Substitutions in a minibinder against a 4-vinyl reductase domain

Our target is a 4-vinyl reductase (4VR) domain-containing protein from Chloroflexota.

Target sequence: MAQFIAYDPNVEVSGAVILAAIAHLKAEIVPLLEKHEIFDVQPDKWYPLQSFLNVLKSINDGWSFGSSAVDLMSIGMQIPENAMWPPNVDSVGTALGSIDTAYHINHRGGEIGHYHIEFAEPHHIRMVCENPYPSDFDYGIIYRTVKKFAHKGQTFQVQRADSPSRLKGDDMCIYDIFFAD

Starting binder, a 68-residue minibinder: MKTKDEKTLEKLKRMFKRVRDQFKEYREAYKKLGGKAEEVKRLKREAYQSKLETYSAAVDFQKELEKQ

Predicted complex (target, then binder):
């Protein structure tokens, strides 16, 4: 299984990432976190990556907070929205290129894969993402990152390749970003 | 919730409904034609783009409410 399973059982994720992803759910997320043995999330503490992936799996599988449905794409969008971006990140290309660095800073204890730009051209950027996070979560991260750094009103699309795909048990997903202008 | 916020919420509700309808259309086309048909591929791309746009607009609205 290419998503929701940490590559190494000893890998940990920072509480900063967990909070960035789910703090907007406030008290509603607490029962799900506790179900997966995540307690008292603090930004300077570390938590088993597998436990966090299990939380994401439960959301993927239809965990509900009353009448609201929460989606992994929307969870993924919270990451770039709540991130502290370095001042030298001022374009779509540099923002997408910095994701892998932030990914490695916020994980420890073993192999975690990557978020790589395969190429970047004026109207087309391709990202190849090989990691244990769900494909829809990465889709949201990439889309919102592009939205945040694109020129105001700039038209773009983010298309996920049908193959290879972590949704089908492959090791990676490919996301193509196309700019109309 | 202010009148401006009520209008934004109603727009978001319409956007979410459109996404649901687009995924229904995509799934029905998939069942009839299979995933390799070009019409099915187009419907899939359109549905996913609409979903991303809708969820991103919802993030914008959430952040705007938090400023108030």

Every structure and binding outcome here is a computed prediction, with no measurement behind it.

We begin with K63R, and upon this substitution the complex is predicted to form about as readily as with the starting design. The binder's Lys63, in its second helix, rests against the target's Glu81 and hydrogen-bonds to Asn82. Arginine keeps the Glu81 contact and makes it a salt bridge, but gives up Asn82. The trade seems to be even, and we keep lysine.

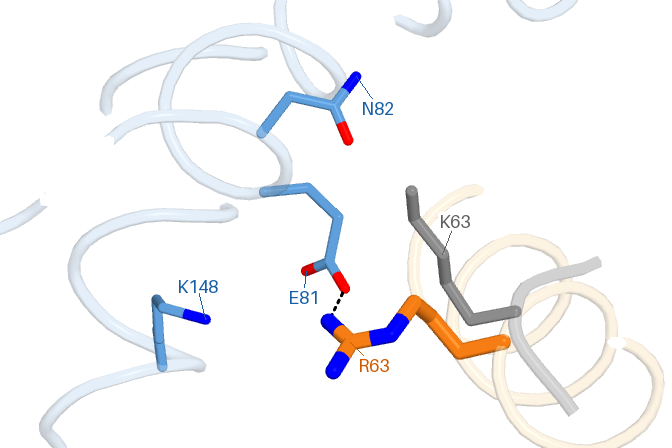
Close-up of K63R with target Glu81, Asn82 and Lys148, showing the old side chain in gray, the new one in orange and the target's residues in blue. Throughout, dashed lines are the polar contacts of just the one model drawn; the text goes by what most predictions agree on, which may be fewer bonds.

For L52F, the predicted outcome is a loss of affinity. The binder's Leu52 sits among the target's Met77, Tyr139 and Tyr143, a hydrophobic patch well suited to an aliphatic side chain. With phenylalanine, the model cannot place the binder reliably. The ring is just as greasy, so its size and rigid shape are the likelier problem. Leucine stays.

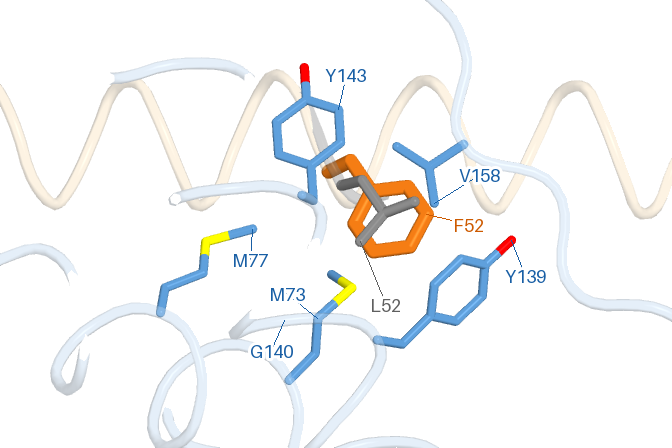
Close-up of L52F with target Met73, Met77, Tyr139, Gly140, Tyr143 and Val158.

The complex with the binder bearing Y55H is likely far tighter than with the running best. The binder's Tyr55 lies against the target's Asp71, Met73, Ser74 and Met77. Histidine lets go of Met73, holds on to Ser74 and Met77, and hydrogen-bonds to Asp71. A smaller ring with polar nitrogens plausibly fits this spot better, where an acid and a hydroxyl border the methionines. This variant becomes the running best.

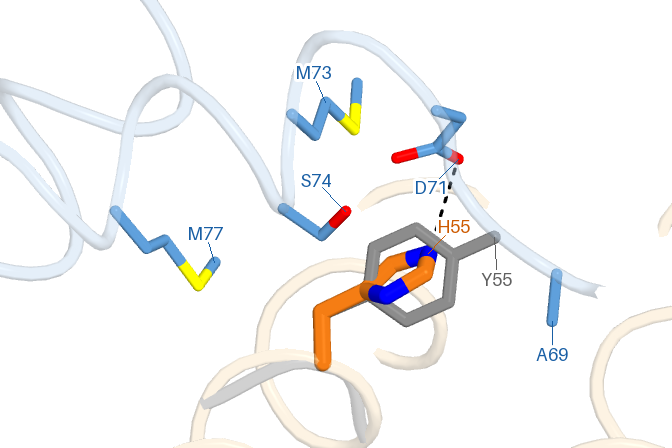
Close-up of Y55H with target Ala69, Asp71, Met73, Ser74 and Met77.

With D60F, the binder is expected to grip the target far worse. Its Asp60 forms a salt bridge with the target's Arg144, and phenylalanine offers no charge to replace it. We get no trustworthy structure of the complex, so we can only infer that the charge pair matters, that the ring is unwelcome, or both. We keep aspartate.

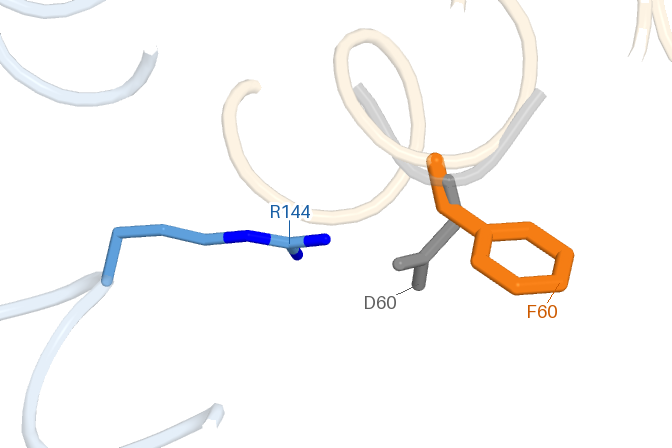
Close-up of D60F, laid onto the earlier design's pose, with target Arg144.

The predicted effect of V40A on target engagement is a large reduction. The binder's Val40, early in the second helix, makes no consistent contact with the target, yet the alanine variant has no dependable binding arrangement. The contacts don't explain this. Perhaps valine's extra bulk supports the binder's own fold. We leave it in place.

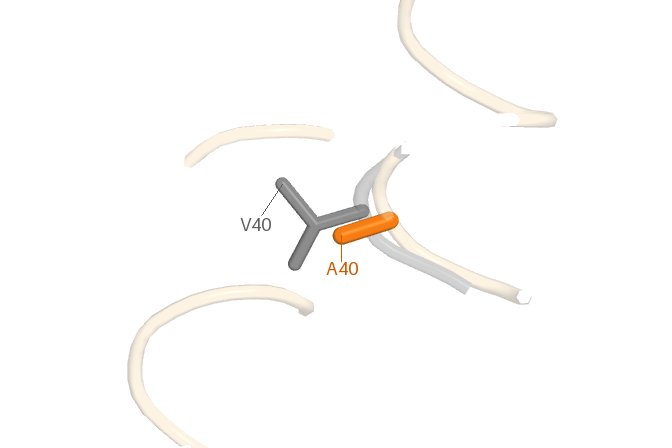
Close-up of V40A, with no target residue near enough to be drawn.

Upon E38P, the complex is predicted to form less readily. Position 38 lies near the start of the binder's second helix, and neither side chain steadily touches the target. Proline removes a charge and restricts the backbone, which might alter how that helix begins, though the interface gives us no direct evidence. Glutamate stays.

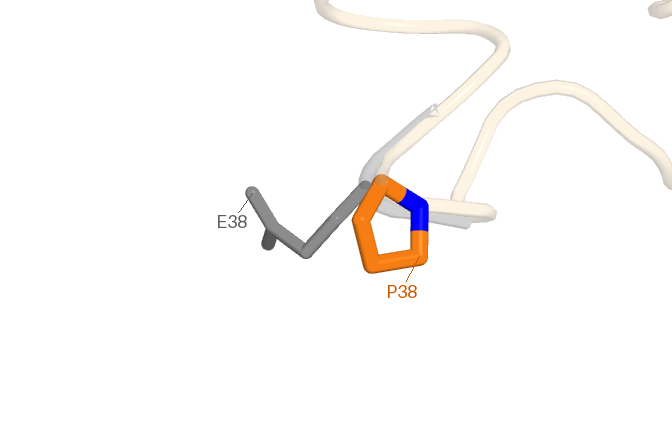
Close-up of E38P, with no target residue near enough to be drawn.

For K11E, the prediction is a gain of affinity. Here we are in the binder's first helix, where neither lysine nor glutamate has a lasting contact with the target, so any cause is presumably indirect. This helix is rich in lysine and arginine, and an acid might ease repulsion among them. We carry K11E forward alongside Y55H.

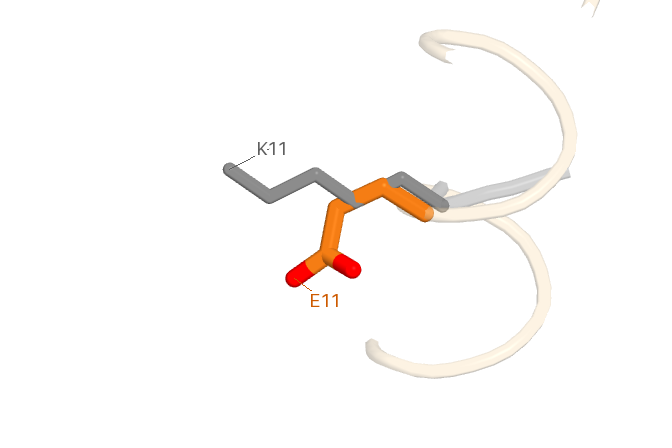
Close-up of K11E, with no target residue near enough to be drawn.

The complex with the binder bearing Y48N is likely far looser than with the running best. The binder's Tyr48 lays its ring against the target's Met73 and Tyr139, and both sulfur and aromatic rings make good partners for it. Asparagine is short and polar, and with it the binder's placement becomes uncertain. It probably cannot cover that hydrophobic surface, and we keep tyrosine.

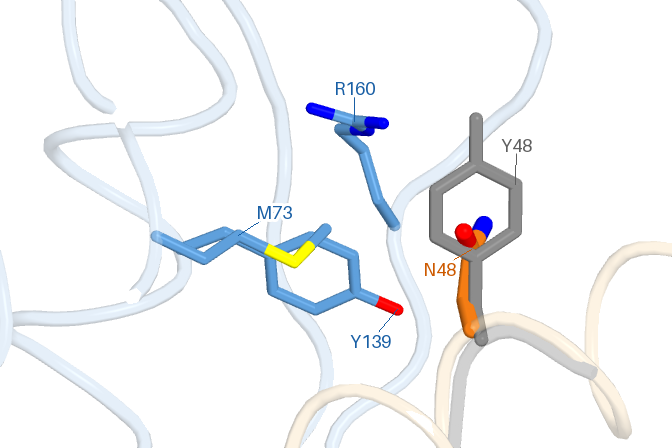
Close-up of Y48N with target Met73, Tyr139 and Arg160.

With A37S, the binder is predicted to grip the target far worse. Position 37 is in the loop leading into the binder's second helix, without a steady target contact before or after. That is a large response to a single added hydroxyl, and the contacts don't account for it. Alanine stays.

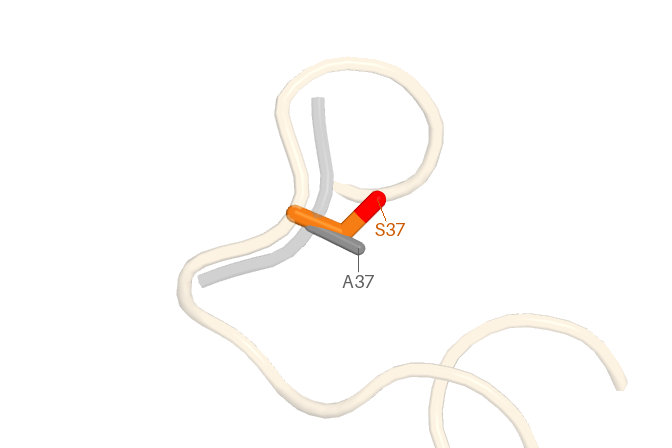
Close-up of A37S, with no target residue near enough to be drawn.

Under V59I, modelled target engagement is reduced relative to the running best. The binder's Val59 nestles against the target's Met77, Glu81 and Arg144, and isoleucine touches the same residues. But about a turn along the helix, the binder's Gln62 loses its hydrogen bond to the target's Gln78. The extra carbon brings no new partner and may nudge the neighboring contact apart. We keep valine.

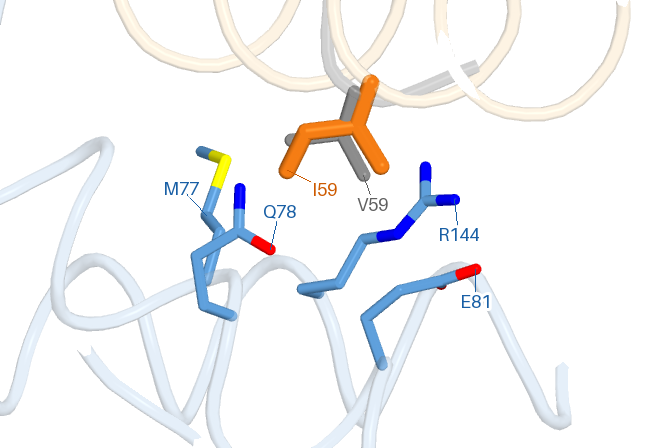
Close-up of V59I with target Met77, Gln78, Glu81 and Arg144.

Upon Q62W, the complex is predicted to form far less readily. In the running best, the binder's Gln62 leans on the target's His24 and makes that hydrogen bond to Gln78. Tryptophan replaces a slim, flexible amide with a bulky ring system, and no convincing docked structure emerges. Crowding or the loss of the polar pairing could be responsible. Glutamine stays.

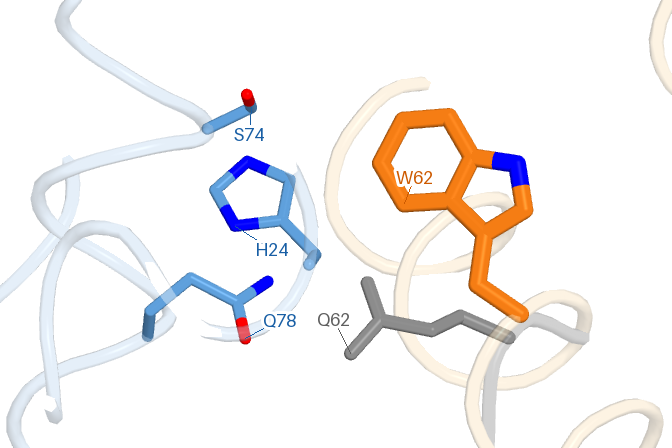
Close-up of Q62W with target His24, Ser74 and Gln78.

For H55Q, the predicted outcome is a large loss of affinity. In the current model, the binder's His55 rests against the target's Asp71, Ser74 and Met77, without the hydrogen bond we saw earlier. Glutamine can also hydrogen-bond, yet it leaves the binding arrangement unresolved. Polarity alone seems insufficient, and the flat ring may be what fits. We keep histidine.

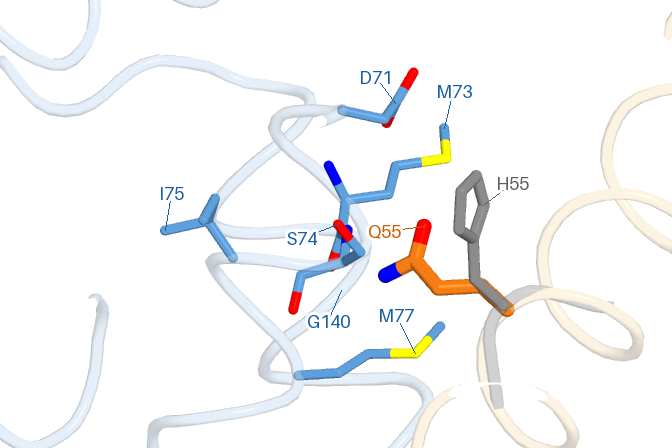
Close-up of H55Q, laid onto the earlier design's pose, with target Asp71, Met73, Ser74, Ile75, Met77 and Gly140.

The complex with the binder bearing H55R is likely far looser than with the running best. You might expect arginine to pair with the target's Asp71, but the model finds no reliable way to seat this variant. Taken with tyrosine and glutamine, this suggests that the spot beside the target's Ser74 and Met77 prefers a compact polar ring to a larger ring or a flexible chain. Histidine stays.

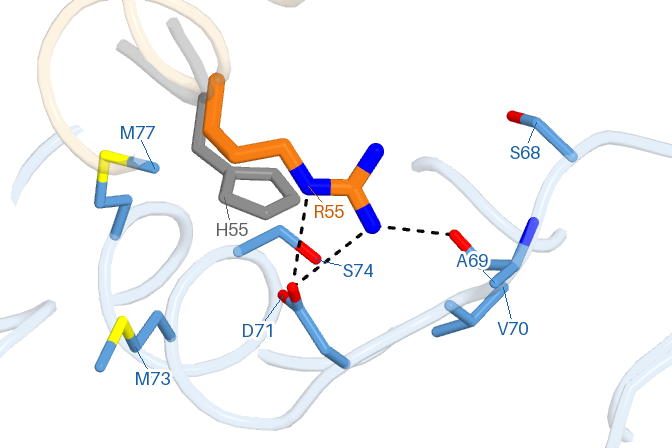
Close-up of H55R with target Ser68, Ala69, Val70, Asp71, Met73, Ser74 and Met77.

With E53R, the binder is expected to grip the target far worse. Its Glu53 only grazes the target's Tyr143, and with arginine there we cannot say with confidence where the binder sits. So faint a contact hardly explains the result. The charge reversal might be unfavorable near the target's Arg144, or within the binder itself. We keep glutamate.

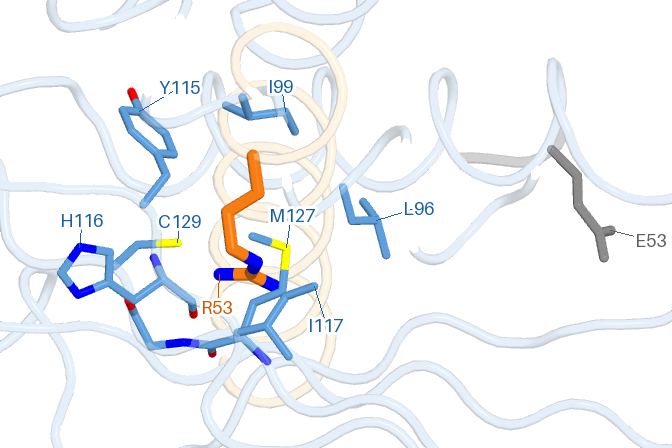
Close-up of E53R, laid onto the earlier design's pose, with target Leu96, Ile99, Tyr115, His116, Ile117, Met127, Val128 and Cys129.

The predicted effect of V59D leaves target engagement comparable to the running best. Aspartate gives up valine's packing against the target's Met77, Glu81 and Arg144, and hydrogen-bonds to Gln78 instead. Meanwhile the binder's Gln62 loses its own bond to Gln78, and its Ser56 loses a backbone hydrogen bond with Arg144. The new bond may offset these losses, but there is no net gain, so valine stays.

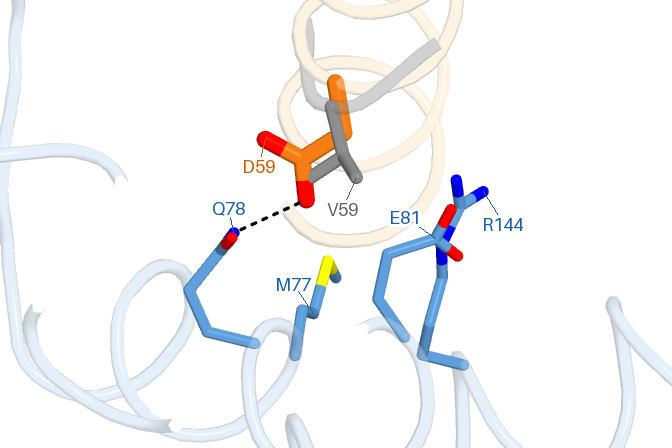
Close-up of V59D with target Met77, Gln78, Glu81 and Arg144.

Upon K13A, the complex is predicted to form more readily. Position 13 is in the binder's first helix and has no persistent target contact with either residue. Alanine favors helices, and like K11E this substitution lowers the positive charge, so it may steady the fold, although that is conjecture. The running best now carries Y55H + K11E + K13A.

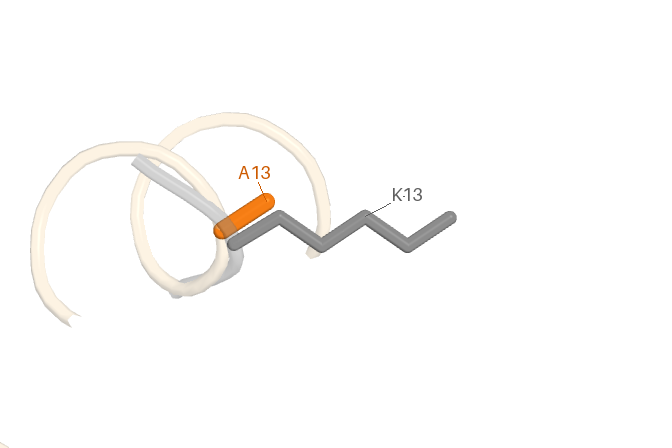
Close-up of K13A, with no target residue near enough to be drawn.

For E53R on this new background, the prediction is a large loss of affinity. Arginine, like glutamate, only brushes the target's Tyr143, but the binder shifts on the target. Its Gln49 loses a hydrogen bond to the backbone of the target's Phe156, its Leu52 comes away from Met77, and its His55 from Asp71. A peripheral residue can apparently unsettle the center of the interface. We keep glutamate.

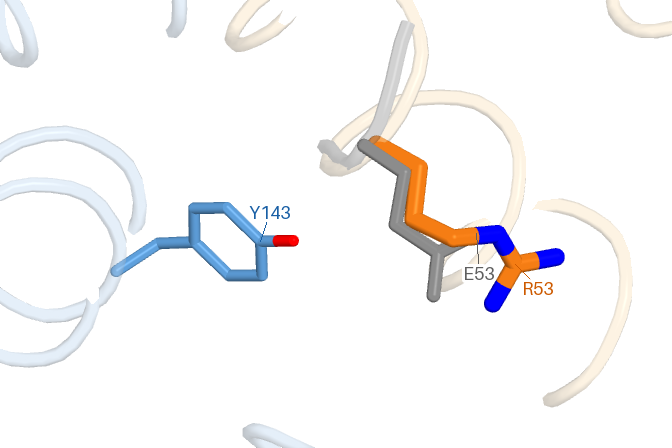
Close-up of E53R with target Tyr143.

The complex with the binder bearing V59D, now alongside K13A, is likely far looser than with the running best. Aspartate again trades valine's packing for a hydrogen bond to the target's Gln78, and the binder's His55 even gains one to Asp71. An acid beside the target's Met77 and Glu81 could be costly, but it was tolerated earlier, and the contacts don't explain the difference. Its effect seems to depend on the background, and valine stays.

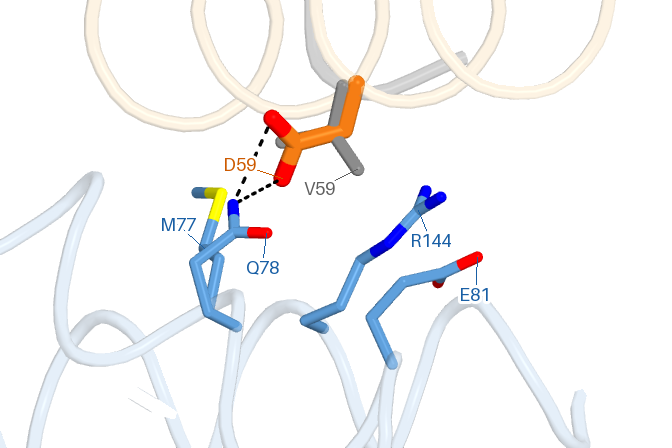
Close-up of V59D in the design carrying K13A, with target Met77, Gln78, Glu81 and Arg144.

That leaves Y55H + K11E + K13A as the overall best, with a confidently modelled interface and far better predicted binding than the starting design.

Final binder: MKTKDEKTLEELARMFKRVRDQFKEYREAYKKLGGKAEEVKRLKREAYQSKLETHSAAVDFQKELEKQ

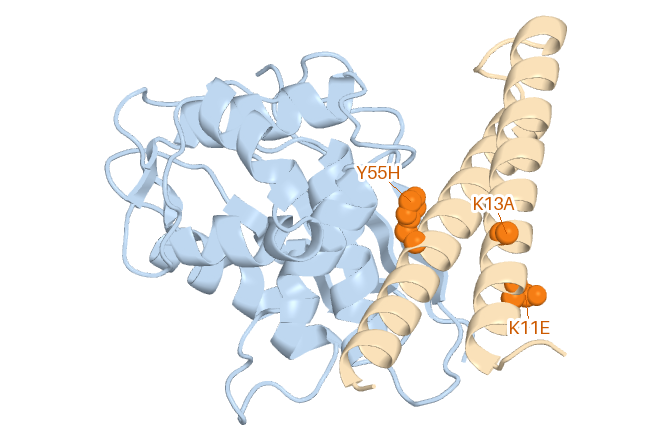
The whole final complex, with the target in pale blue, the binder in pale orange and the side chains that differ from the start as orange spheres.

So what does this target want? The predictions favor one helical face, here the binder's second helix, laid across the target's Met73, Met77, Tyr139 and Tyr143. On the binder, they favor an aromatic side chain at 48, leucine over phenylalanine at 52, and a small hydrophobic valine at 59. At 55, where the patch meets the target's Asp71 and Ser74, histidine does best of the residues tried.

Around that center, the predictions favor complementary polar groups. The binder's Asp60 pairs with the target's Arg144, and position 63 takes lysine or arginine against Glu81. Glutamine is preferred to tryptophan at 62, although its contacts are not steady in the final model. The binder's Lys44 and Lys51 form salt bridges with the target's Asp162 and Asp71, its Arg45 lies against Gln159, its Gln49 hydrogen-bonds to the strand backbone at Phe156 and Val158, and its Ser56 hydrogen-bonds to Arg144. Those positions were never varied, so their support comes from the modelled structure alone.

The predictions argue against extra bulk at binder positions 52, 59, 60 and 62, a small polar residue at 48, glutamine or arginine at 55, arginine at 53, and relying on an acid at 59. Away from the interface, they favor keeping the binder's Ala37, Glu38 and Val40 and replacing the lysines at 11 and 13 with glutamate and alanine, for reasons the contacts do not reveal.